The target is a DUF1642 domain-containing protein.

Target sequence: MKNITQEYVDGIKKHDGFIVVKVPVVSEGVASWFEENKDNLGLEIWMYIYNFDKHKNECDSFCMFMNDKSGKQFETLVSMQYGYYVQKEVIE

Starting nanobody, numbered sequentially like the target: QVQLQESGGGLVQAGGSLRLSCTTSGFPISTGENSWFRQAPGEEREFVGAISSYGGGTDYADSVKGRFTISRDNAKNTFYLQMNSLKTEDTAVYYCARRRRIGPGLYEYVWGQGTQVTVSS

In silico complex, binder last:
């Protein structure tokens, strides 16, 4: 098994109207949730947060991802609309 | 009626291996997310890993990465947890579960009855 190297480019404005956006590296659980919910992403994020206490006692990988005190999970999900990589076979 | 039933639990020595099975009915196992959780005495249920419908991708808790593997057999409506390099701290009742969306941002799990795994030193 080979490690997959991830490339991250910070979003900066390039000349002539091009914008380079940073794309995230996410787990399979986050990717699966995103693909199931991307057509209504804003509502689905809002309602998941609104109902978060109902998930805490059975917290799967997406729940753990959403339980981020920094707030970066929201930025990550929005960014995934522009592309993302799925982290596989990370270590061995 | 959605049902899940675990099998394959038992007593195993540390360093050993064990394969759990979850036989399902009432839904196509190729759809949705199917998961394994575990619960040690006095603890809350802990996520172990899941297999999704998209490409059969899997996701694992950090404590089991590299040691546990989830797979499925759609024809048998069964998914599996292969546990290798077992440690005494893996001792728990293991549950299979299926996540269902019951509304926007709202999910519930349907649970199996559990199977005991005991890892002796």
């Amino acid at each position: 098994m080979k490690n997959i190297t991830q490339e991250y480019v910070d979003g900066i404005k390039k000349h002539d109207g091009f914008i380079v956006v940073k794309v995230p590296v996410v787990s399979e659980g986050v990717a699966s949730w995103f693909e199931e919910n991307k057509d209504n992403l804003g509502l689905e994020i809002w309602m998941y947060i609104y109902n978060f206490d109902k998930h805490k006692n059975e917290c799967d990988s997406f729940c753990m991802f959403m339980n981020d005190k920094s707030g970066k999970q929201f930025e990550t999900l929005v960014s995934m609309q522009y592309g993302y990589y799925v982290q596989k076979e990370v270590i061995e | 009626q959605v049902q899940l039933q675990e099998s394959g639990g038992g007593l195993v020595q540390a360093g050993g291996s064990l394969r759990l099975s979850c036989t399902t009915s009432g839904f196509p196992i190729s759809t949705g997310e199917n998961s394994w959780f575990r619960q040690a005495p006095g603890e809350e249920r802990e996520f172990v890993g899941a297999i999704s419908s998209y490409g059969g991708g899997t996701d694992y808790a950090d404590s089991v990465k590299g040691r546990f593997t989830i797979s499925r057999d759609n024809a048998k409506n069964t998914f599996y947890l292969q546990m290798n390099s077992l440690k005494t701290e893996d001792t728990a009742v293991y549950y299979c579960a299926r996540r269902r969306r019951i509304g926007p941002g709202l999910y519930e799990y349907v649970w199996g009855q559990g199977t005991q795994v005991t890892v002796s030193s």

All structures and binding outcomes here are computed predictions, and none has been measured.

Does S52Y in the binder compromise recognition of the target?

Result: No, predicted recognition improves greatly. In CDR2, Ser52 only grazes the target's Ser32, whereas tyrosine lies against target Glu28, Gly29 and Ser32. The ring probably covers surface that serine cannot reach, outweighing a lost contact between binder Tyr54 and target Glu35. This mutant becomes the working design.

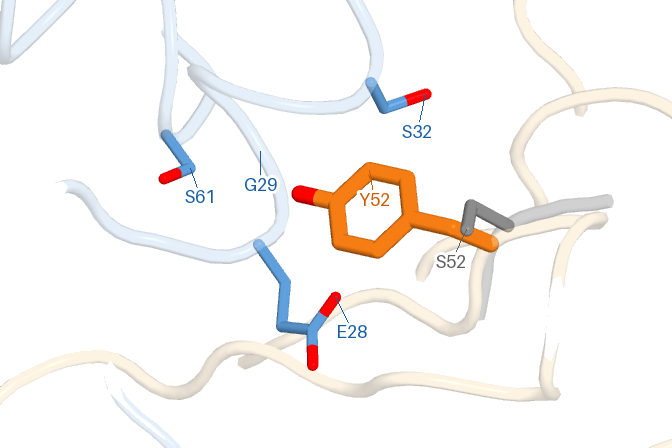
S52Y is shown with the old side chain in gray, the new one in orange, and target Glu28, Gly29, Ser32 and Ser61 in blue. Each close-up shows one of several predicted models, with close polar atoms joined by dashes; the text counts only contacts that most of the models share.

Do L106D, Y107R and Y109L together leave binding better or worse than in the working design?

Result: Worse, by prediction. These CDR3 substitutions create salt bridges from Asp106 to target Lys54 and from Arg107 to target Asp60. However, Tyr107's contacts with target Trp33, Asn37, Tyr48 and His55 disappear, and Leu109 touches only target Glu58. Charge pairing seems a poor trade for the lost packing and hydrogen bonds, though no single substitution can be blamed.

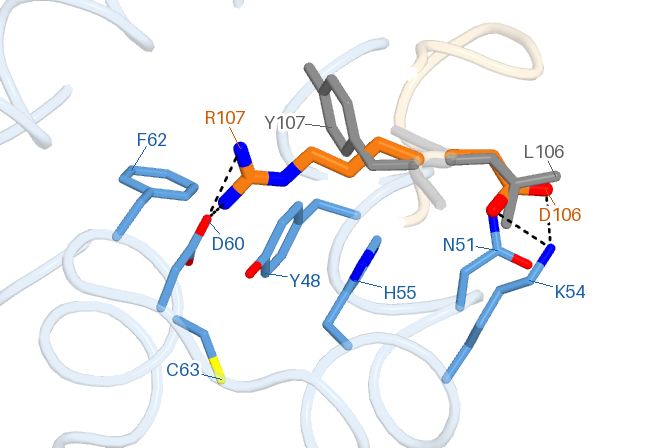
Y107R and L106D are shown with target Tyr48, Asn51, Lys54, His55 and Asp60.

Would dropping G57Y from the panel mean missing a better binder?

Result: No, drop it; predicted binding declines sharply. Gly57 in CDR2 lightly brushes target Glu28, while tyrosine rests against target Glu28 and Lys88. Since the added contact does not help, the loop may need glycine's small size or backbone freedom.

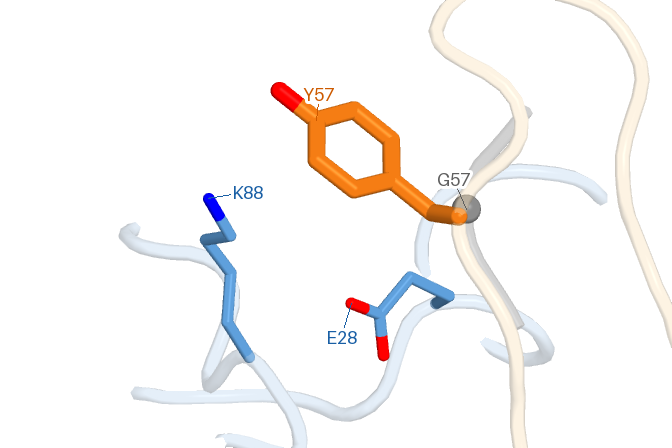
G57Y is shown beside target Glu28 and Lys88.

Does Y109N disrupt the binder's association with the target?

Result: No, modelled association is promoted. Tyr109 in CDR3 lies against target Glu58 and Asp60 and hydrogen-bonds to the latter, while asparagine only skims Glu58. The contacts do not explain the gain, although a bulky ring may be awkward beside this acidic loop. Y109N joins the working design.

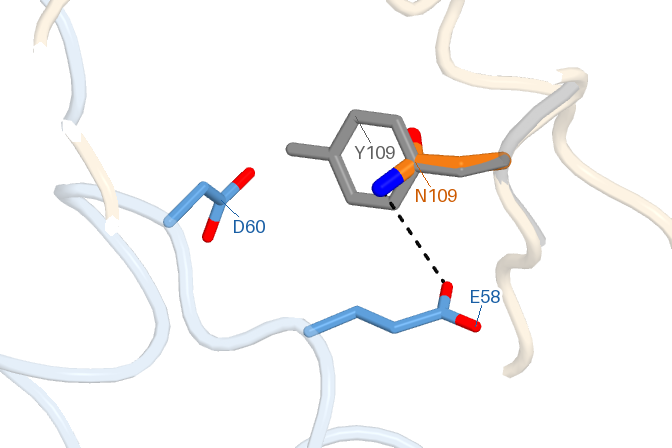
Y109N is shown beside target Glu58 and Asp60.

A quick check on G57S: gain, loss, or wash?

Result: A large predicted loss. Serine adds a hydrogen bond to target Glu28, but binder Asp59 loses its bond to that residue's backbone and its packing against target Ser61. Both a small and a large replacement fare badly, which suggests that CDR2 relies on a conformation best suited to glycine.

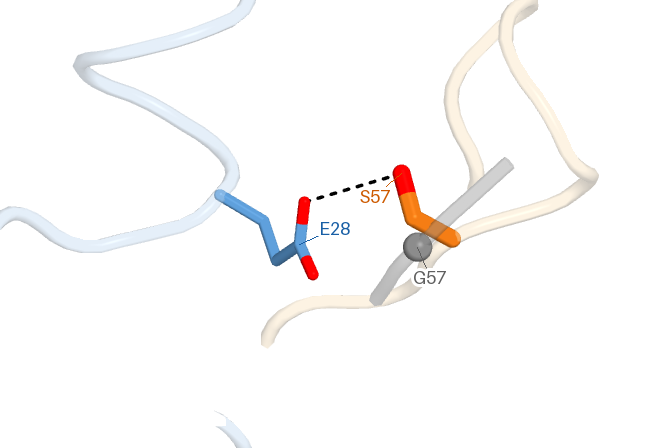
G57S is shown next to target Glu28.

Should Y52L, D59T and Y107H together be expected to leave binding intact, or change it?

Result: Expect a change, much for the worse. The mutant cannot be placed reliably on the target, so its contacts are unknown. It replaces two well-packed tyrosines along with Asp59 in CDR2, which hydrogen-bonds to target Ser61 and the backbone of target Glu28 and Gly29. Their separate costs cannot be read from this mutant.

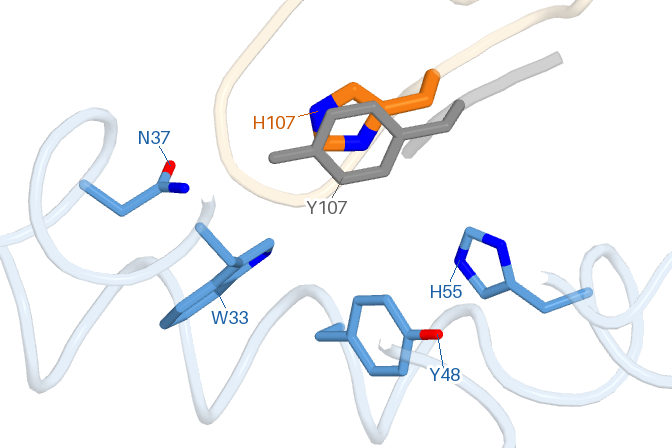
Y107H is shown with target Trp33, Asn37, Tyr48 and His55.

Does E33R compromise recognition of the target?

Result: Yes, predicted recognition is compromised. Glu33 in CDR1 sits against the like-charged target Asp60, and arginine turns that pairing into a salt bridge. Binder Tyr52 also gains a hydrogen bond to target Ser61, while binder Asp59 loses contacts with target Glu28 and Ser61. Arginine may be too bulky here despite its suitable charge.

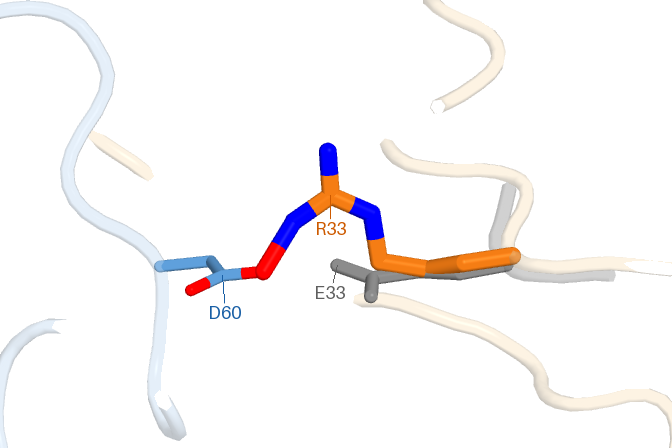
E33R is shown next to target Asp60.

Does Y54F leave binding better or worse than in the working design?

Result: Neither; predicted binding looks about equal. Tyr54 in CDR2 hardly reaches target Glu28, and phenylalanine makes no lasting contact, so the hydroxyl appears to contribute little. The working design keeps Tyr54.

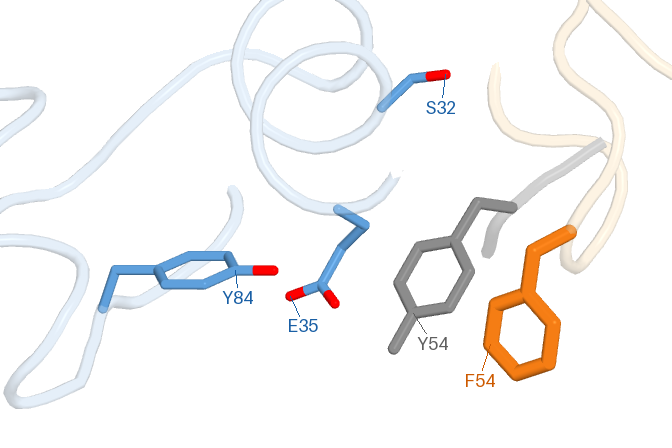
Y54F is shown with target Ser32, Glu35 and Tyr84.

Would leaving Y107V off the panel mean overlooking a better binder?

Result: No, leave it off; computed binding falls steeply. Tyr107 hydrogen-bonds to target Trp33 and Asn37 and nestles against target Trp33, Tyr48 and His55. Valine keeps only a glancing contact with His55, and binder Leu106 loses its hold on target Lys54. A short aliphatic side chain apparently cannot replace the ring and its polar tip.

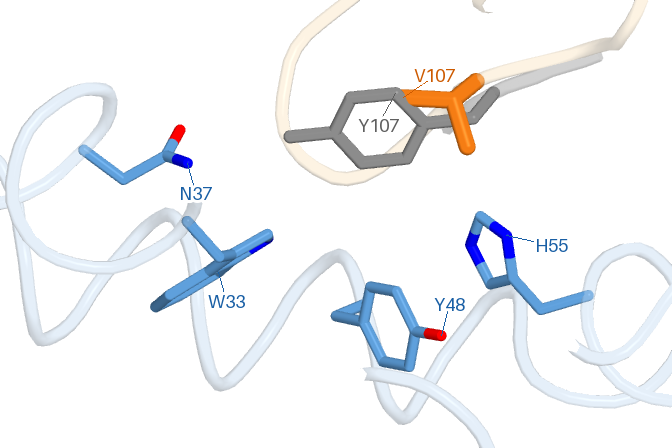
Y107V is shown among target Trp33, Asn37, Tyr48 and His55.

Does G105W disrupt association with the target?

Result: Yes, predicted association is severely disrupted. The backbone of Gly105 in CDR3 hydrogen-bonds to target Glu44, whereas tryptophan leans on target Leu43 and Met47. The salt bridges from binder Arg99 and Arg101 to target Glu36 and Glu44 vanish, as does binder Pro104's contact with Met47. The large ring probably pushes the loop out of position.

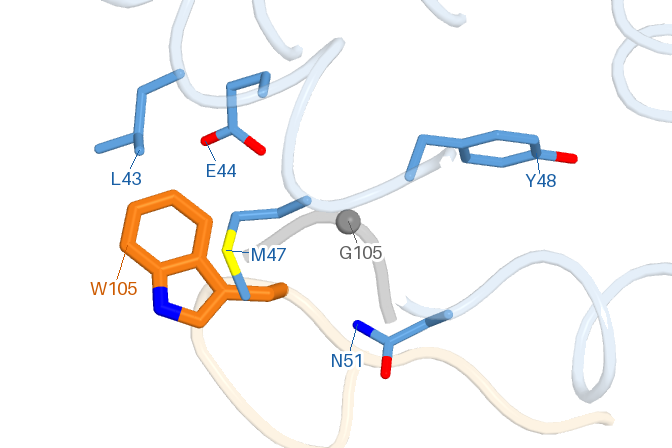
G105W is shown with target Leu43, Glu44, Met47, Tyr48 and Asn51.

Is Y52D a gain, a loss, or a wash?

Result: A heavy loss, as modelled. Tyr52 covers target Glu28, Gly29 and Ser32, but the aspartate mutant has no dependable bound arrangement to inspect. Removing the ring and placing a negative charge near Glu28 are both plausible causes.

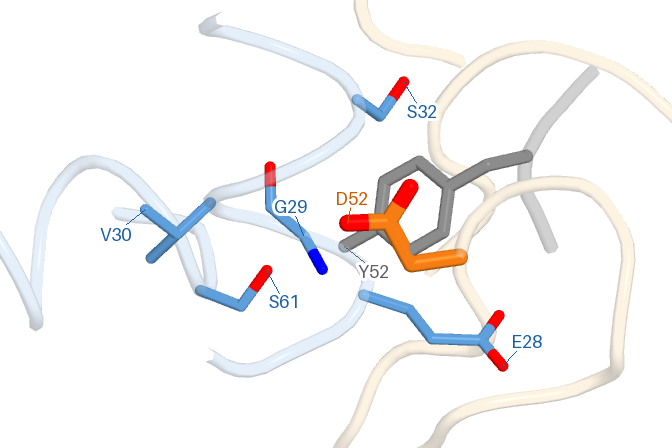
Y52D is shown with target Glu28, Gly29, Val30, Ser32 and Ser61.

Should binding stay intact or change when I29A, E33R and Y54F are combined?

Result: It is predicted to change greatly for the worse. Arg33 forms a salt bridge with target Asp60, and Phe54 settles against target Ala31, Ser32 and Glu35, but binder Asp59 and Leu106 lose contact with target Glu28 and Lys54, respectively. Neither isoleucine nor alanine at CDR1 position 29 steadily touches the target. Because E33R alone costs less and Y54F alone is neutral, Ile29 may support the loop internally, though I29A is not tested separately.

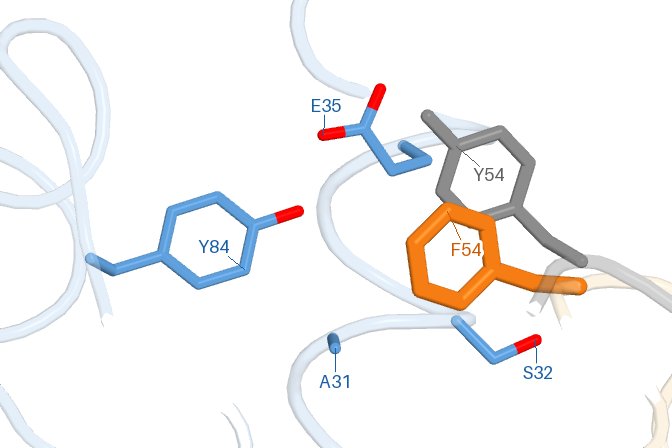
Y54F is shown with target Ala31, Ser32, Glu35 and Tyr84.

Does N109Q compromise recognition of the target?

Result: No, predicted recognition is essentially unaffected. The longer glutamine rests against target Glu58, which asparagine only skims, without a clear benefit. Either amide seems acceptable, and the working design retains Asn109.

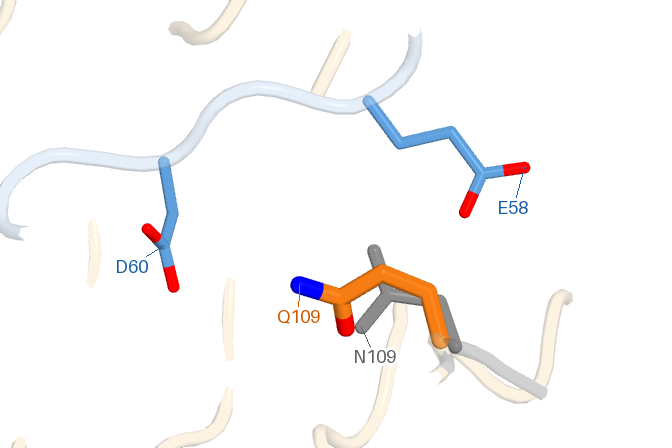
N109Q is shown beside target Glu58 and Asp60.

Is binding better or worse with E33Y than in the working design?

Result: Worse, according to the prediction. Tyrosine removes the like-charge pairing and hydrogen-bonds to target Asp60, while binder Asp59 loses its bond to the target Glu28 backbone and its packing against target Ser61. As with arginine, size may be the difficulty, but the contacts do not settle the cause.

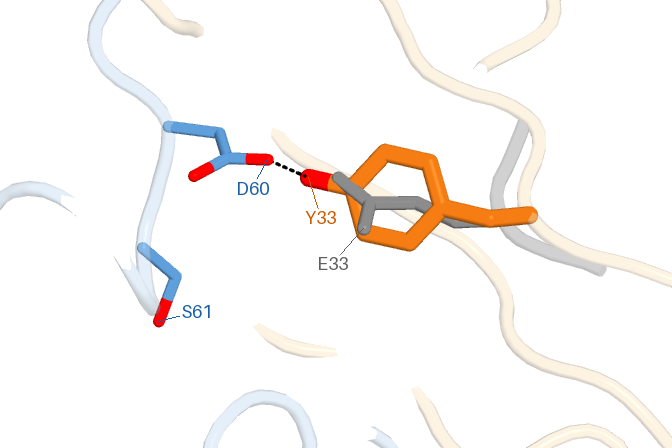
E33Y is shown beside target Asp60 and Ser61.

Would dropping the mutant with E33Q, Y54L and G55R mean missing a better binder?

Result: Yes, keep it; it is predicted to bind better. Gln33 hydrogen-bonds to target Asp60 without glutamate's repulsion, and Leu54 fits against target Ala31 and Glu35. Where Gly55 in CDR2 has no steady contact, arginine forms a salt bridge with target Glu28, although it also nears the positive target Lys88. Binder Asp59 loses the same contacts as with E33Y, so those losses alone do not decide an outcome. The credit cannot be divided, and all three substitutions enter the working design.

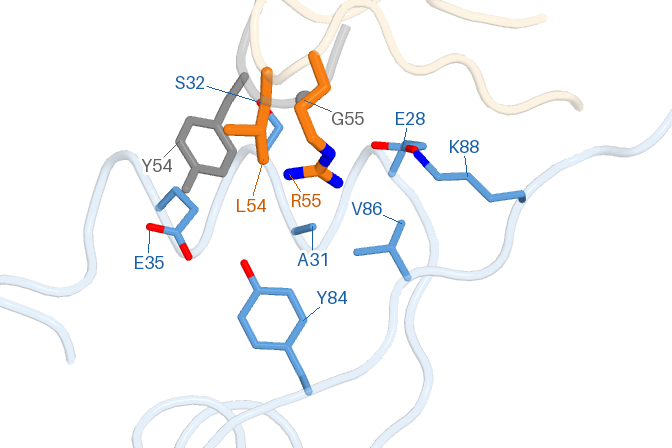
Y54L and G55R are shown with target Glu28, Ala31, Ser32, Glu35 and Lys88.

Does E108H disrupt the binder's association with the target?

Result: No, modelled association is about the same. Both side chains at this CDR3 position merely brush target Glu58, and an added hydrogen bond from the binder's Gly105 backbone to target His55 brings no evident advantage. The position seems peripheral, and Glu108 stays.

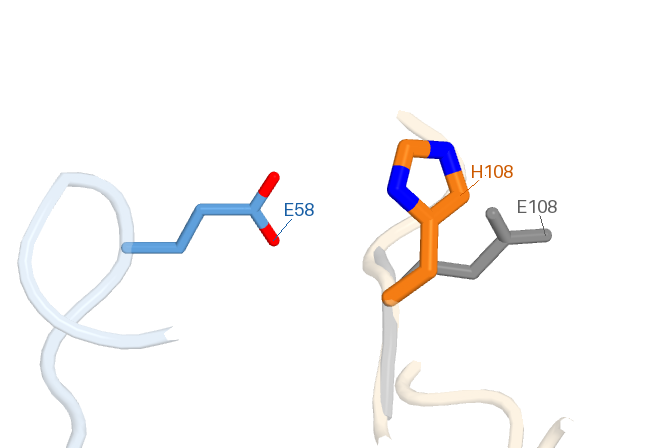
E108H is shown next to target Glu58.

A quick check on Y52L, L54W and R99N together: gain, loss, or wash?

Result: A large predicted loss. Leu52 touches the same target residues as tyrosine, and Trp54 adds contact with target Ser32. In CDR3, however, Asn99 gives up arginine's salt bridge to target Glu36. Packing is also lost between binder Tyr107 and target Trp33, and between binder Asp59 and target Glu28. The missing salt bridge may matter, but this mutant does not isolate it.

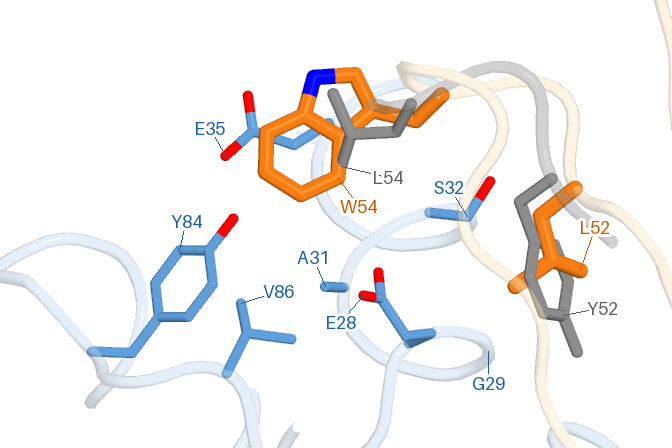
L54W and Y52L are shown with target Glu28, Gly29, Ala31, Ser32 and Glu35.

The best design overall carries E33Q, S52Y, Y54L, G55R and Y109N. Its interface is modelled with confidence, and its predicted binding is far better than that of the starting nanobody.

Final sequence: QVQLQESGGGLVQAGGSLRLSCTTSGFPISTGQNSWFRQAPGEEREFVGAIYSLRGGTDYADSVKGRFTISRDNAKNTFYLQMNSLKTEDTAVYYCARRRRIGPGLYENVWGQGTQVTVSS

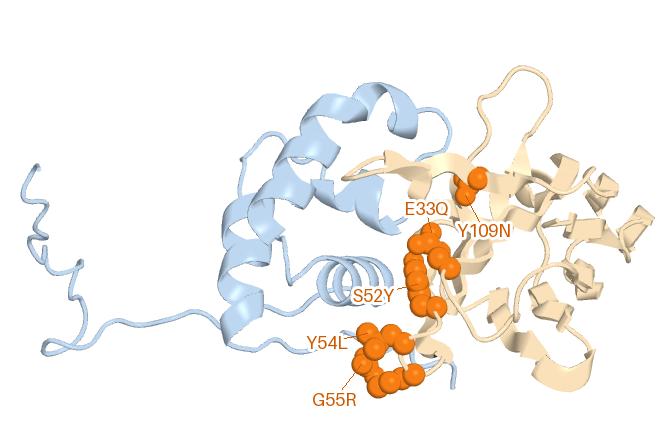
The final complex is shown with the target in pale blue, the binder in pale orange, and side chains that differ from the start as orange spheres.

Against this target, the predictions favor a binder anchored by two tyrosines: Tyr52 over target Glu28, Gly29 and Ser32, and Tyr107 among target Trp33, Asn37, Tyr48 and His55. In the favored design, binder Arg55, Arg99 and Arg101 pair with target Glu28, Glu36 and Glu44, and binder Asp59 hydrogen-bonds to target Gly29 and Ser61. The framework's Phe37, Phe47 and Trp111, which are never varied, lie along the target's stretch from Glu58 to Met64.

The predictions also favor an amide over tyrosine at binder position 109, and Gln33, Leu54 and Arg55 as a set. They argue against replacing the binder's Gly57, adding bulk at Gly105, putting arginine or tyrosine at position 33, or giving up either anchoring ring. An added salt bridge or hydrogen bond is not enough by itself to improve predicted binding, probably because the side chain must also fit the loop that carries it.